A minibinder against the pilus assembly protein CpaE

The target was CpaE, a pilus assembly protein from Brachybacterium; the sequence used may represent just one domain.

Target sequence: MIDIDVARRLRDAGLTWEPSDGDLFAVDTELLRDDAFMLSSMVIERGLGRHGERIFKFNGTTEWALDSIEQHEAIWIPREEQLREALGPAFRSLELREDGHHTVRFRAGPDGAQQEVSAPSAEDAYAGALLVALTAA

Starting binder, a 69-residue helical protein: SRERKKREVEIAYYLLKAYVDYEYKVNGSDNLEKIEEAYEYVKLLKKYKDAGDYDLAVEYKFKFREVVQ

Co-folded model of the target and the binder:
Amino acid sequence: MIDIDVARRLRDAGLTWEPSDGDLFAVDTELLRDDAFMLSSMVIERGLGRHGERIFKFNGTTEWALDSIEQHEAIWIPREEQLREALGPAFRSLELREDGHHTVRFRAGPDGAQQEVSAPSAEDAYAGALLVALTAA
Amino acid sequence: SRERKKREVEIAYYLLKAYVDYEYKVNGSDNLEKIEEAYEYVKLLKKYKDAGDYDLAVEYKFKFREVVQ
Repeated sequence: MIDIDVARRLRDAGLTWEPSDGDLFAVDTELLRDDAFMLSSMVIERGLGRHGERIFKFNGTTEWALDSIEQHEAIWIPREEQLREALGPAFRSLELREDGHHTVRFRAGPDGAQQEVSAPSAEDAYAGALLVALTAA
Repeated sequence: SRERKKREVEIAYYLLKAYVDYEYKVNGSDNLEKIEEAYEYVKLLKKYKDAGDYDLAVEYKFKFREVVQ
């Protein structure tokens, strides 16, 4: 699982979340920002709040009438395959180097220049690459 | 502020309740003692949240985290 702080940076850089069963997320509040939760089939739907704000609604199996989490407070924590999918056609290669680091090569920025990010895991290398790609767009 | 803490504790109760309900449904036969302890902390969190003791409710949120990790 990537660092929740990295996941927050991805959201702030424009990564959008279409919630799906089994996805991980955090709540960007002081009490909850270090905890990861999983969506389940009985669970969390997007909706409009009482005043038209976009919110996540907890399913009626828990409490009715609650104000739910606002969408800007949700932090999607993408899995490795979701990070790779989000990088999309910008992706060029993943290399396991001799030092055990993973290097992701990709194209980003207005010139489409090839760039690279290295990390101790493929998941973190994909996250770093995606963050560069989103902030360069 | 006390209003911010109240809101965060209410959200925490909701998420922790949903988490332990899911764990009970999926893993209840394998981890019953752990799940029962987690349920007890969710009950105590709710009790003190409803009583307006948000500092104590926060303590039970962290006890919940310790038991489910």

The site combined hydrophobic target residues from strands (F25, F37, I69) and loops (L31, L32, F58) with the acidic D35 and E73. The binder's first helix lay across this surface, while its second met target L31 and D35. All structures and outcomes here were computed, and none was checked by experiment. Each design was compared with the baseline, the best design up to that point. Edited residues are always the binder's.

Design 1. E8→M, V9→I and A12→V were made in the first helix. E8 had rested against target T29 and L31 and hydrogen-bonded to the L31 backbone; V9 and A12 only grazed that loop. Predicted affinity was far lower, and the binder could not be placed reliably. Methionine cannot reproduce the carboxylate's hydrogen bonding, a plausible cost, though the other edits may have contributed.

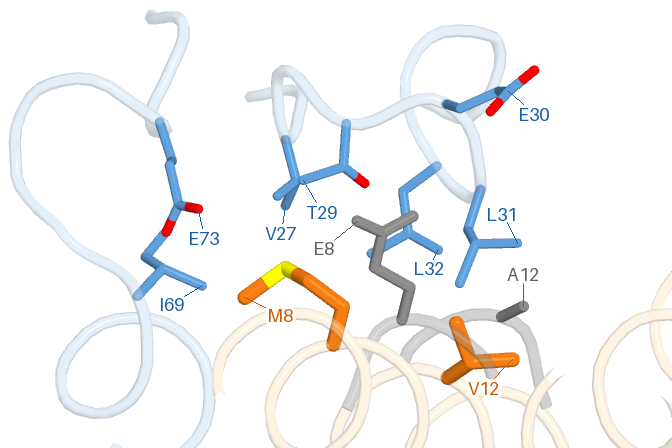
E8→M and A12→V near target T29, L31 and L32, with old side chains gray, new ones orange and target residues blue. Dashes in these pictures mark polar contacts in a single prediction; only those that persist from model to model count as bonds in the text.

Design 2. Y22→G removed a ring lying against target M38 and S40, and K61→I replaced a second-helix lysine that bonded to target D35 and the L31 backbone. The design was predicted to bind more weakly. The binder shifted, with G22 making little contact and I61 keeping only the packing against target L31. Lost aromatic surface and lost polar bonds could both have mattered.

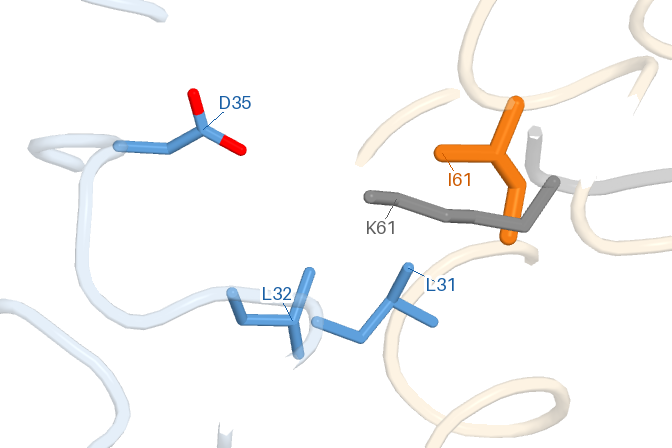
K61→I beside target L31, L32 and D35.

Design 3. R7→L and R65→L replaced arginines paired with target E73 and D35, respectively. L15→I altered a leucine nestled among target F25, F37, F58 and I69. Predicted affinity fell sharply, and no dependable binding geometry emerged. Removing salt bridges while reshaping a central side chain left several possible causes.

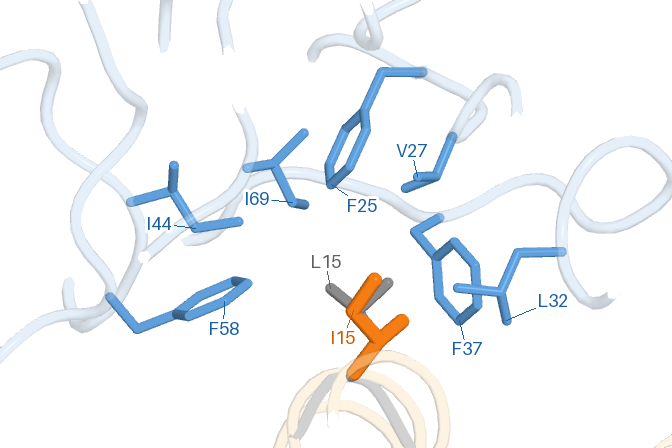
L15→I, laid onto the earlier pose, among target F25, F37, F58 and I69.

Design 4. Y14→L replaced a tyrosine touching target F58, and K61→Y replaced the lysine at target L31 and D35. Predicted affinity was higher, and this became the baseline. L14 reached target D67 and S68 as well as F58, while Y61 covered L31 and L32 and hydrogen-bonded to D35. Binder E8 also gained hydrogen bonds to target T29 and the E30 backbone. Leucine probably fitted its niche better, and tyrosine offered both a greasy face and a polar tip, but their contributions could not be separated.

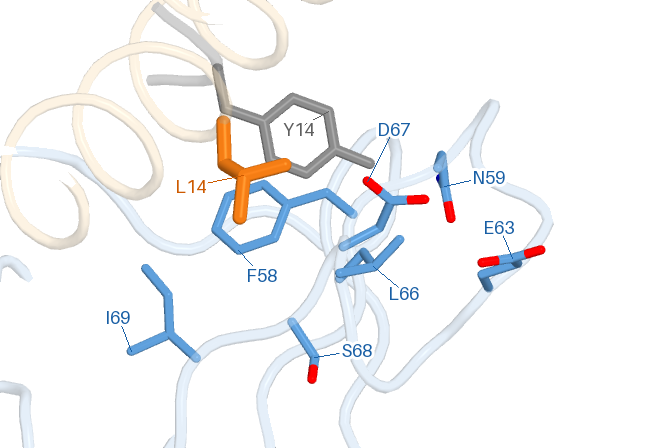
Y14→L near target F58, D67 and S68.

Design 5. K25→I replaced a lysine that touched target M42 and bonded to its backbone. V58→T changed a second-helix valine resting on target L31. The design scored about level with the baseline and was not kept. I25 still met target M42, whereas T58 only brushed L31. Binder R4 gained a salt bridge to target E30 and binder E8 lost its bond to T29, so small changes may have cancelled.

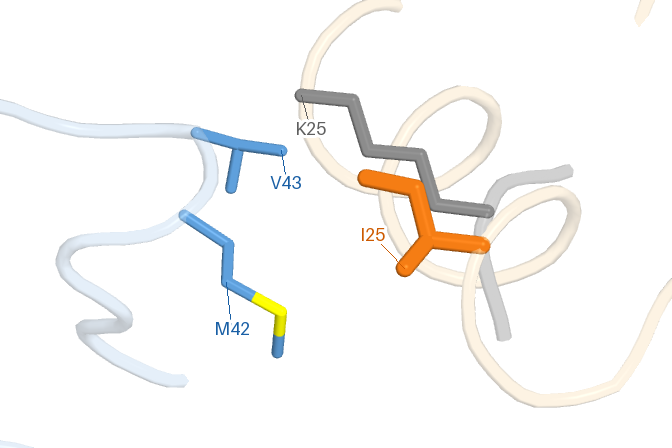
K25→I beside target M42 and V43.

Design 6. I11→P, L15→I and Y22→F all lay along the first helix. I11 had contacted target V27, L32 and I69, L15 the phenylalanine cluster, and Y22 the stretch from M38 to V43. Predicted affinity decreased greatly. The binder moved, P11 made only glancing contacts, I15 lost target F25, and F22 ended up at target E45 and K57. Proline disrupts helical hydrogen bonding and was a natural suspect, though not the only one.

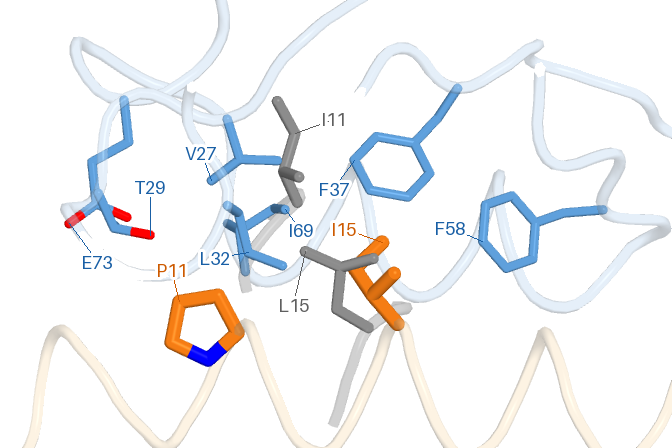
L15→I and I11→P near target V27, L32, F37, F58 and I69.

Design 7. L14→A shortened the leucine at target F58, D67 and S68, while Y61→F removed the hydroxyl bonded to target D35. This pair scored below the baseline. In a shifted pose, A14 merely skimmed target S68, and F61 still covered L31 and L32 without the hydrogen bond. Each edit had removed an interaction, and either could explain the decline.

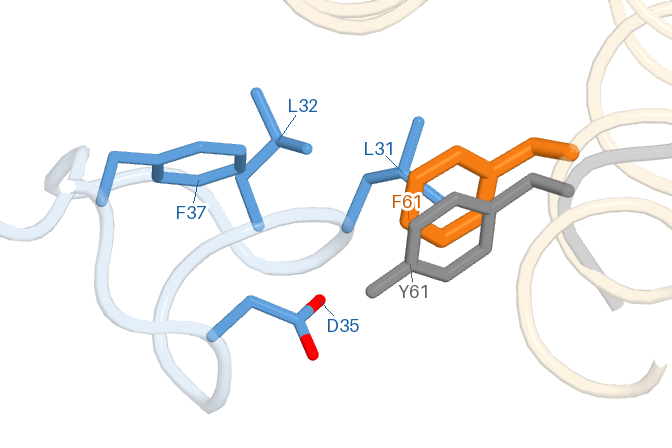
Y61→F beside target L31, L32 and D35.

Design 8. A12→L enlarged a residue lightly touching target L31 and L32, L14→F put a ring in the niche by target F58, and Y61→F again removed the hydroxyl at target D35. Binding was predicted to be much weaker, with no trustworthy placement of the binder. Added bulk at positions 12 and 14 may have kept the helix from seating.

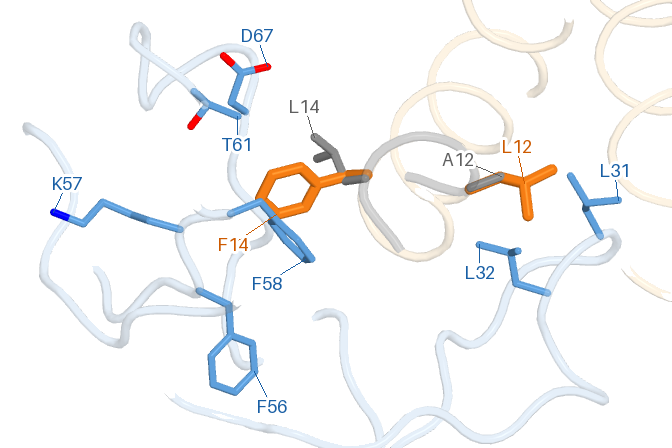
L14→F and A12→L, laid onto the earlier pose, near target L31, L32, F58 and D67.

Design 9. K25→I again replaced the lysine at target M42, this time with F62→K, which removed a second-helix ring lying against target L31. Predicted affinity increased, and both edits were carried forward. I25 only grazed target M42 and V43, and K62 had no persistent partner, so the contacts did not explain the gain. The level result of design 5 hinted at F62→K, but that design also carried another edit.

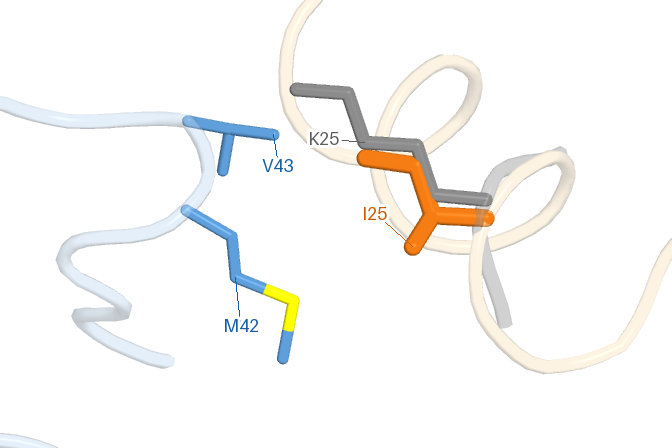
K25→I next to target M42 and V43.

Design 10. R7→V replaced the arginine bonded to target E73 and the S68 backbone, and L15→I changed the leucine against target F25, F37 and F58. The design scored far below the baseline, and its position on the target was uncertain. Valine cannot make arginine's polar bonds, and both new residues branch close to the backbone, which may have suited the helix poorly.

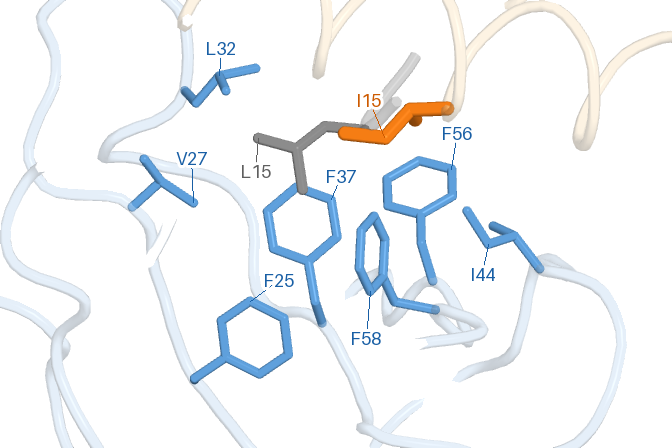
L15→I among target F25, F37 and F58.

Design 11. E8→I replaced the glutamate hydrogen-bonded to the target's T29–L31 loop, and A18→R lengthened a small residue against target V43 and F58. These edits were expected to hurt badly. I8 still touched target T29 and L31 but without hydrogen bonds, R18 lay against target W64, and binder L14 lost target F58 and D67. Lost loop bonds and crowding at position 18 were both plausible causes.

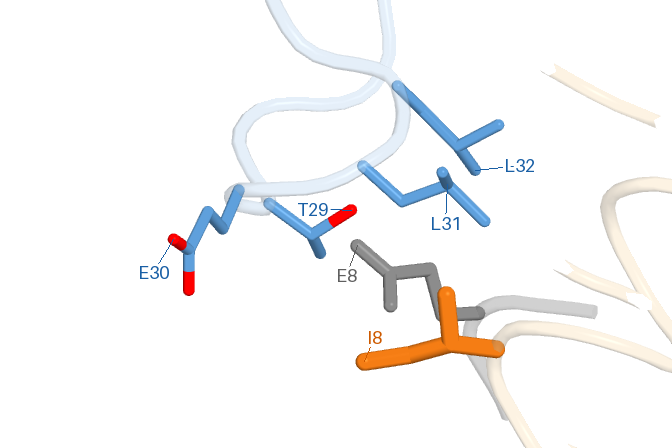
E8→I at target T29, E30, L31 and L32.

Design 12. V9→I changed a residue just brushing target L31, Y48→A removed a ring with no lasting target contact, and V58→T changed the valine against target L31. The design was predicted to bind more tightly and became the baseline. The edited positions kept much the same contacts, but binder E8 now also met target L32, binder L15 reached target I69, and binder Y61 packed against target D35. A subtle reseating may have helped, though no single edit could be credited.

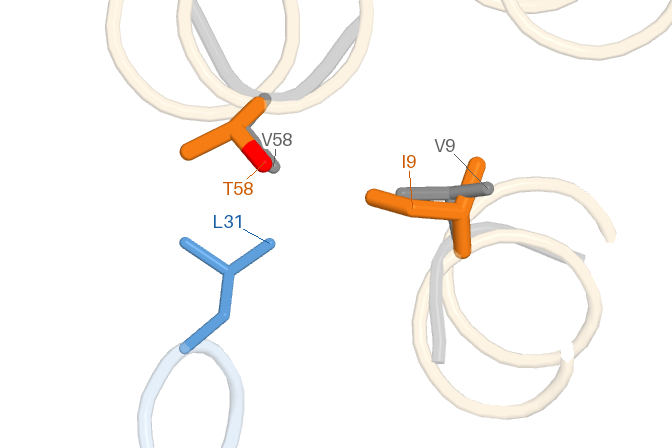
V58→T and V9→I around target L31.

Design 13. K5→Y replaced a lysine at the fringe of target L31, and L14→F enlarged the leucine at target F58, D67 and S68. Predicted affinity was much lower. Y5 found no steady partner, and F14 met target T61 and W64 instead of the leucine's neighbours. Binder I11, L15 and A18 also lost contacts, suggesting that the ring fitted poorly and disturbed the helix's packing.

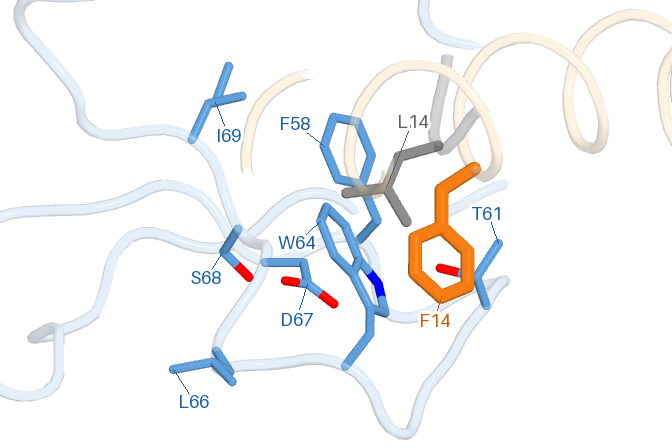
L14→F near target F58, T61, W64 and D67.

Design 14. K17→H changed a first-helix lysine with no regular target contact, and T58→F enlarged the threonine on target L31. A large decrease in affinity was predicted. H17 reached target G60 and T61. The binder's new F58 touched target L31, but binder Y61 lost its hold on that leucine. The ring may have displaced a useful neighbour, although the histidine could also have been responsible.

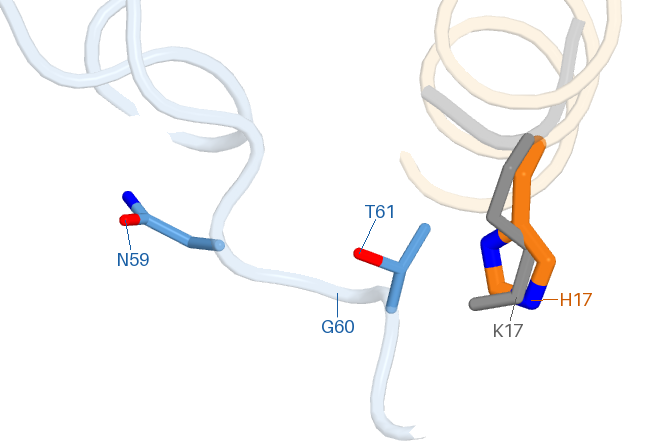
K17→H near target N59, G60 and T61.

Design 15. L14→I and I25→L swapped isomers at positions touching the target's F58 niche and M42, respectively. The design was predicted to bind far more weakly. I14 went to target W64 and L25 to target I44, while binder L15 lost target F58. Hydrophobicity had hardly changed, so side-chain shape was the likelier cause.

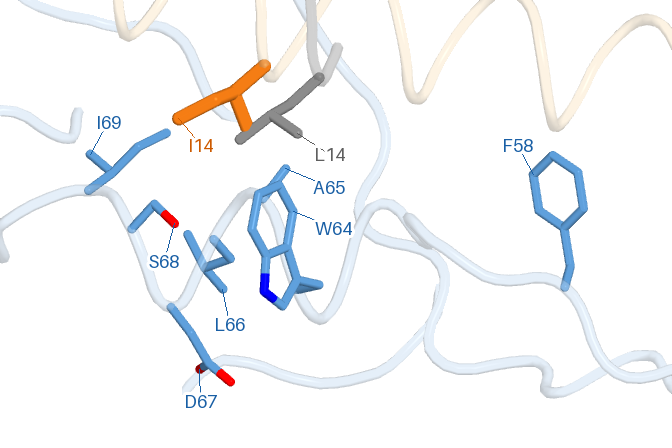
L14→I near target F58, W64, D67 and S68.

Design 16. R7→A removed the arginine at target S68 and E73, and L14→V shortened the leucine at target F58, D67 and S68. Predicted affinity dropped steeply. Neither new residue held a stable contact, the binder shifted, and its L15 lost target F58 and I69. The short side chains probably could not reach the surfaces that had kept this helix in register.

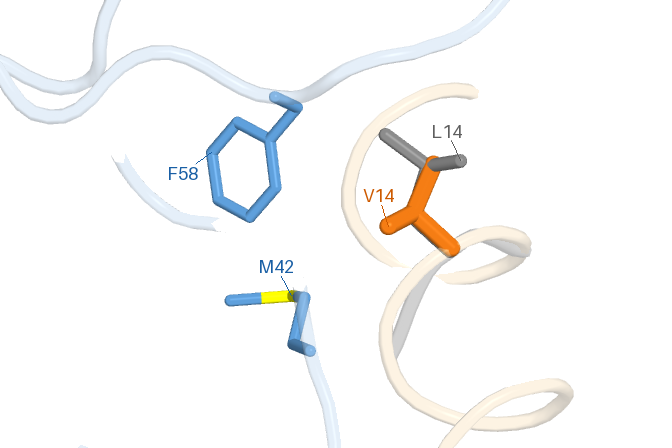
L14→V, with the old binder laid onto the new pose, shown with target M42 and F58.

Design 17. E8→N shortened and neutralized the glutamate at the target's T29–L32 loop, while K17→R changed a lysine without a steady partner. The result scored well below the baseline, a large loss. N8 kept only a contact with target T29, and R17 scarcely reached target F58. With methionine and isoleucine also appearing in weaker designs, position 8 seemed to need glutamate's length and charge together.

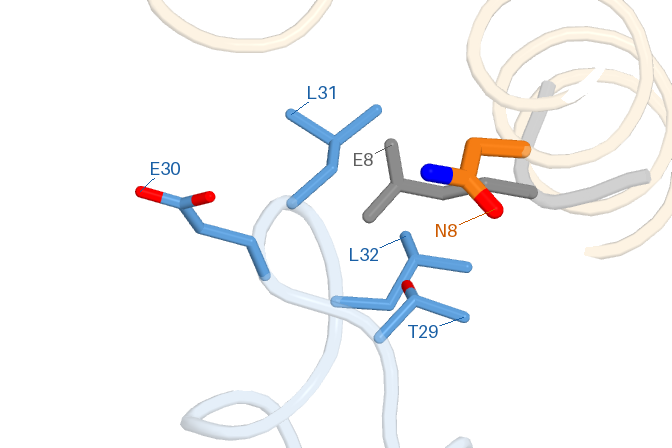
E8→N at target T29, E30, L31 and L32.

Design 18. L15→R put a charge in place of the leucine among target F25, F37, F58 and I69. Y61→K restored the original lysine in place of the tyrosine at target L31, L32 and D35. Predicted affinity was drastically lower, and no reliable complex was obtained. Since lysine had been compatible with the starting pose, burying arginine among hydrophobic residues was the more likely problem.

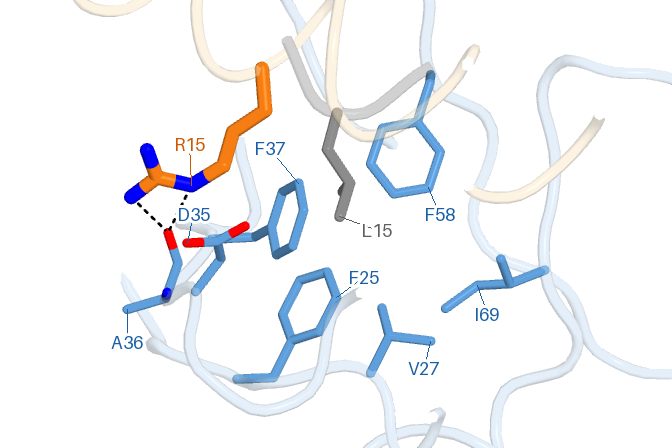
L15→R among target F25, F37, F58 and I69.

Design 19. R7→L replaced the arginine at target S68 and E73, I11→L changed the residue against target V27, L32 and I69, and A18→V enlarged the alanine at target V43 and F58. The combination was expected to hurt severely. L7 had no lasting contact, and binder R4 took over target E73 in a shifted pose. L11 kept its predecessor's partners and V18 traded target F58 for T62, but binder L14 left its niche for target W64. The new contacts apparently did not compensate for that displacement.

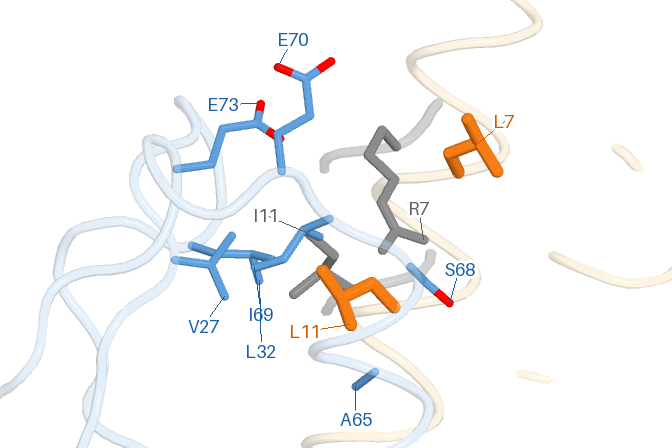
I11→L and R7→L near target V27, L32, S68, I69 and E73.

The best overall was design 12, predicted to bind far more tightly than the start, with a confidently modelled interface. It carried V9→I, Y14→L, K25→I, Y48→A, V58→T, K61→Y and F62→K.

Final binder: SRERKKREIEIAYLLLKAYVDYEYIVNGSDNLEKIEEAYEYVKLLKKAKDAGDYDLATEYYKKFREVVQ

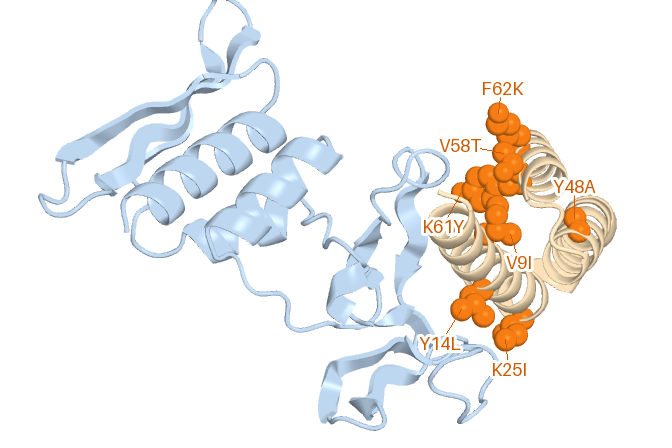
The whole final complex, with the target pale blue, the binder pale orange and side chains that differ from the start as orange spheres.

The predictions favored a closely fitted hydrophobic face on the binder's first helix: I11 against target V27, L32 and I69, L14 against F58, D67 and S68, and L15 against F25, F37, F58 and I69. A small A18 sat at target V43 and F58, and Y22 covered the stretch from M38 to V43. Polar anchors flanked this face, with binder R7 reaching target E73 and the S68 backbone, and binder E8 hydrogen-bonding to the T29–L31 loop. On the second helix, the favored arrangement had a small residue at position 58 against target L31, tyrosine at 61 spanning target L31, L32 and D35, and arginine at 65 pairing with D35.

The predictions argued against replacing binder R7 or E8, exchanging the leucines at 14 and 15 even for isoleucine, introducing proline or buried charge into that face, and adding bulk at 12 or 18. Because every design combined edits, these preferences were inferences, firmest at positions 7, 8, 14 and 15, where the pattern recurred with different accompanying edits.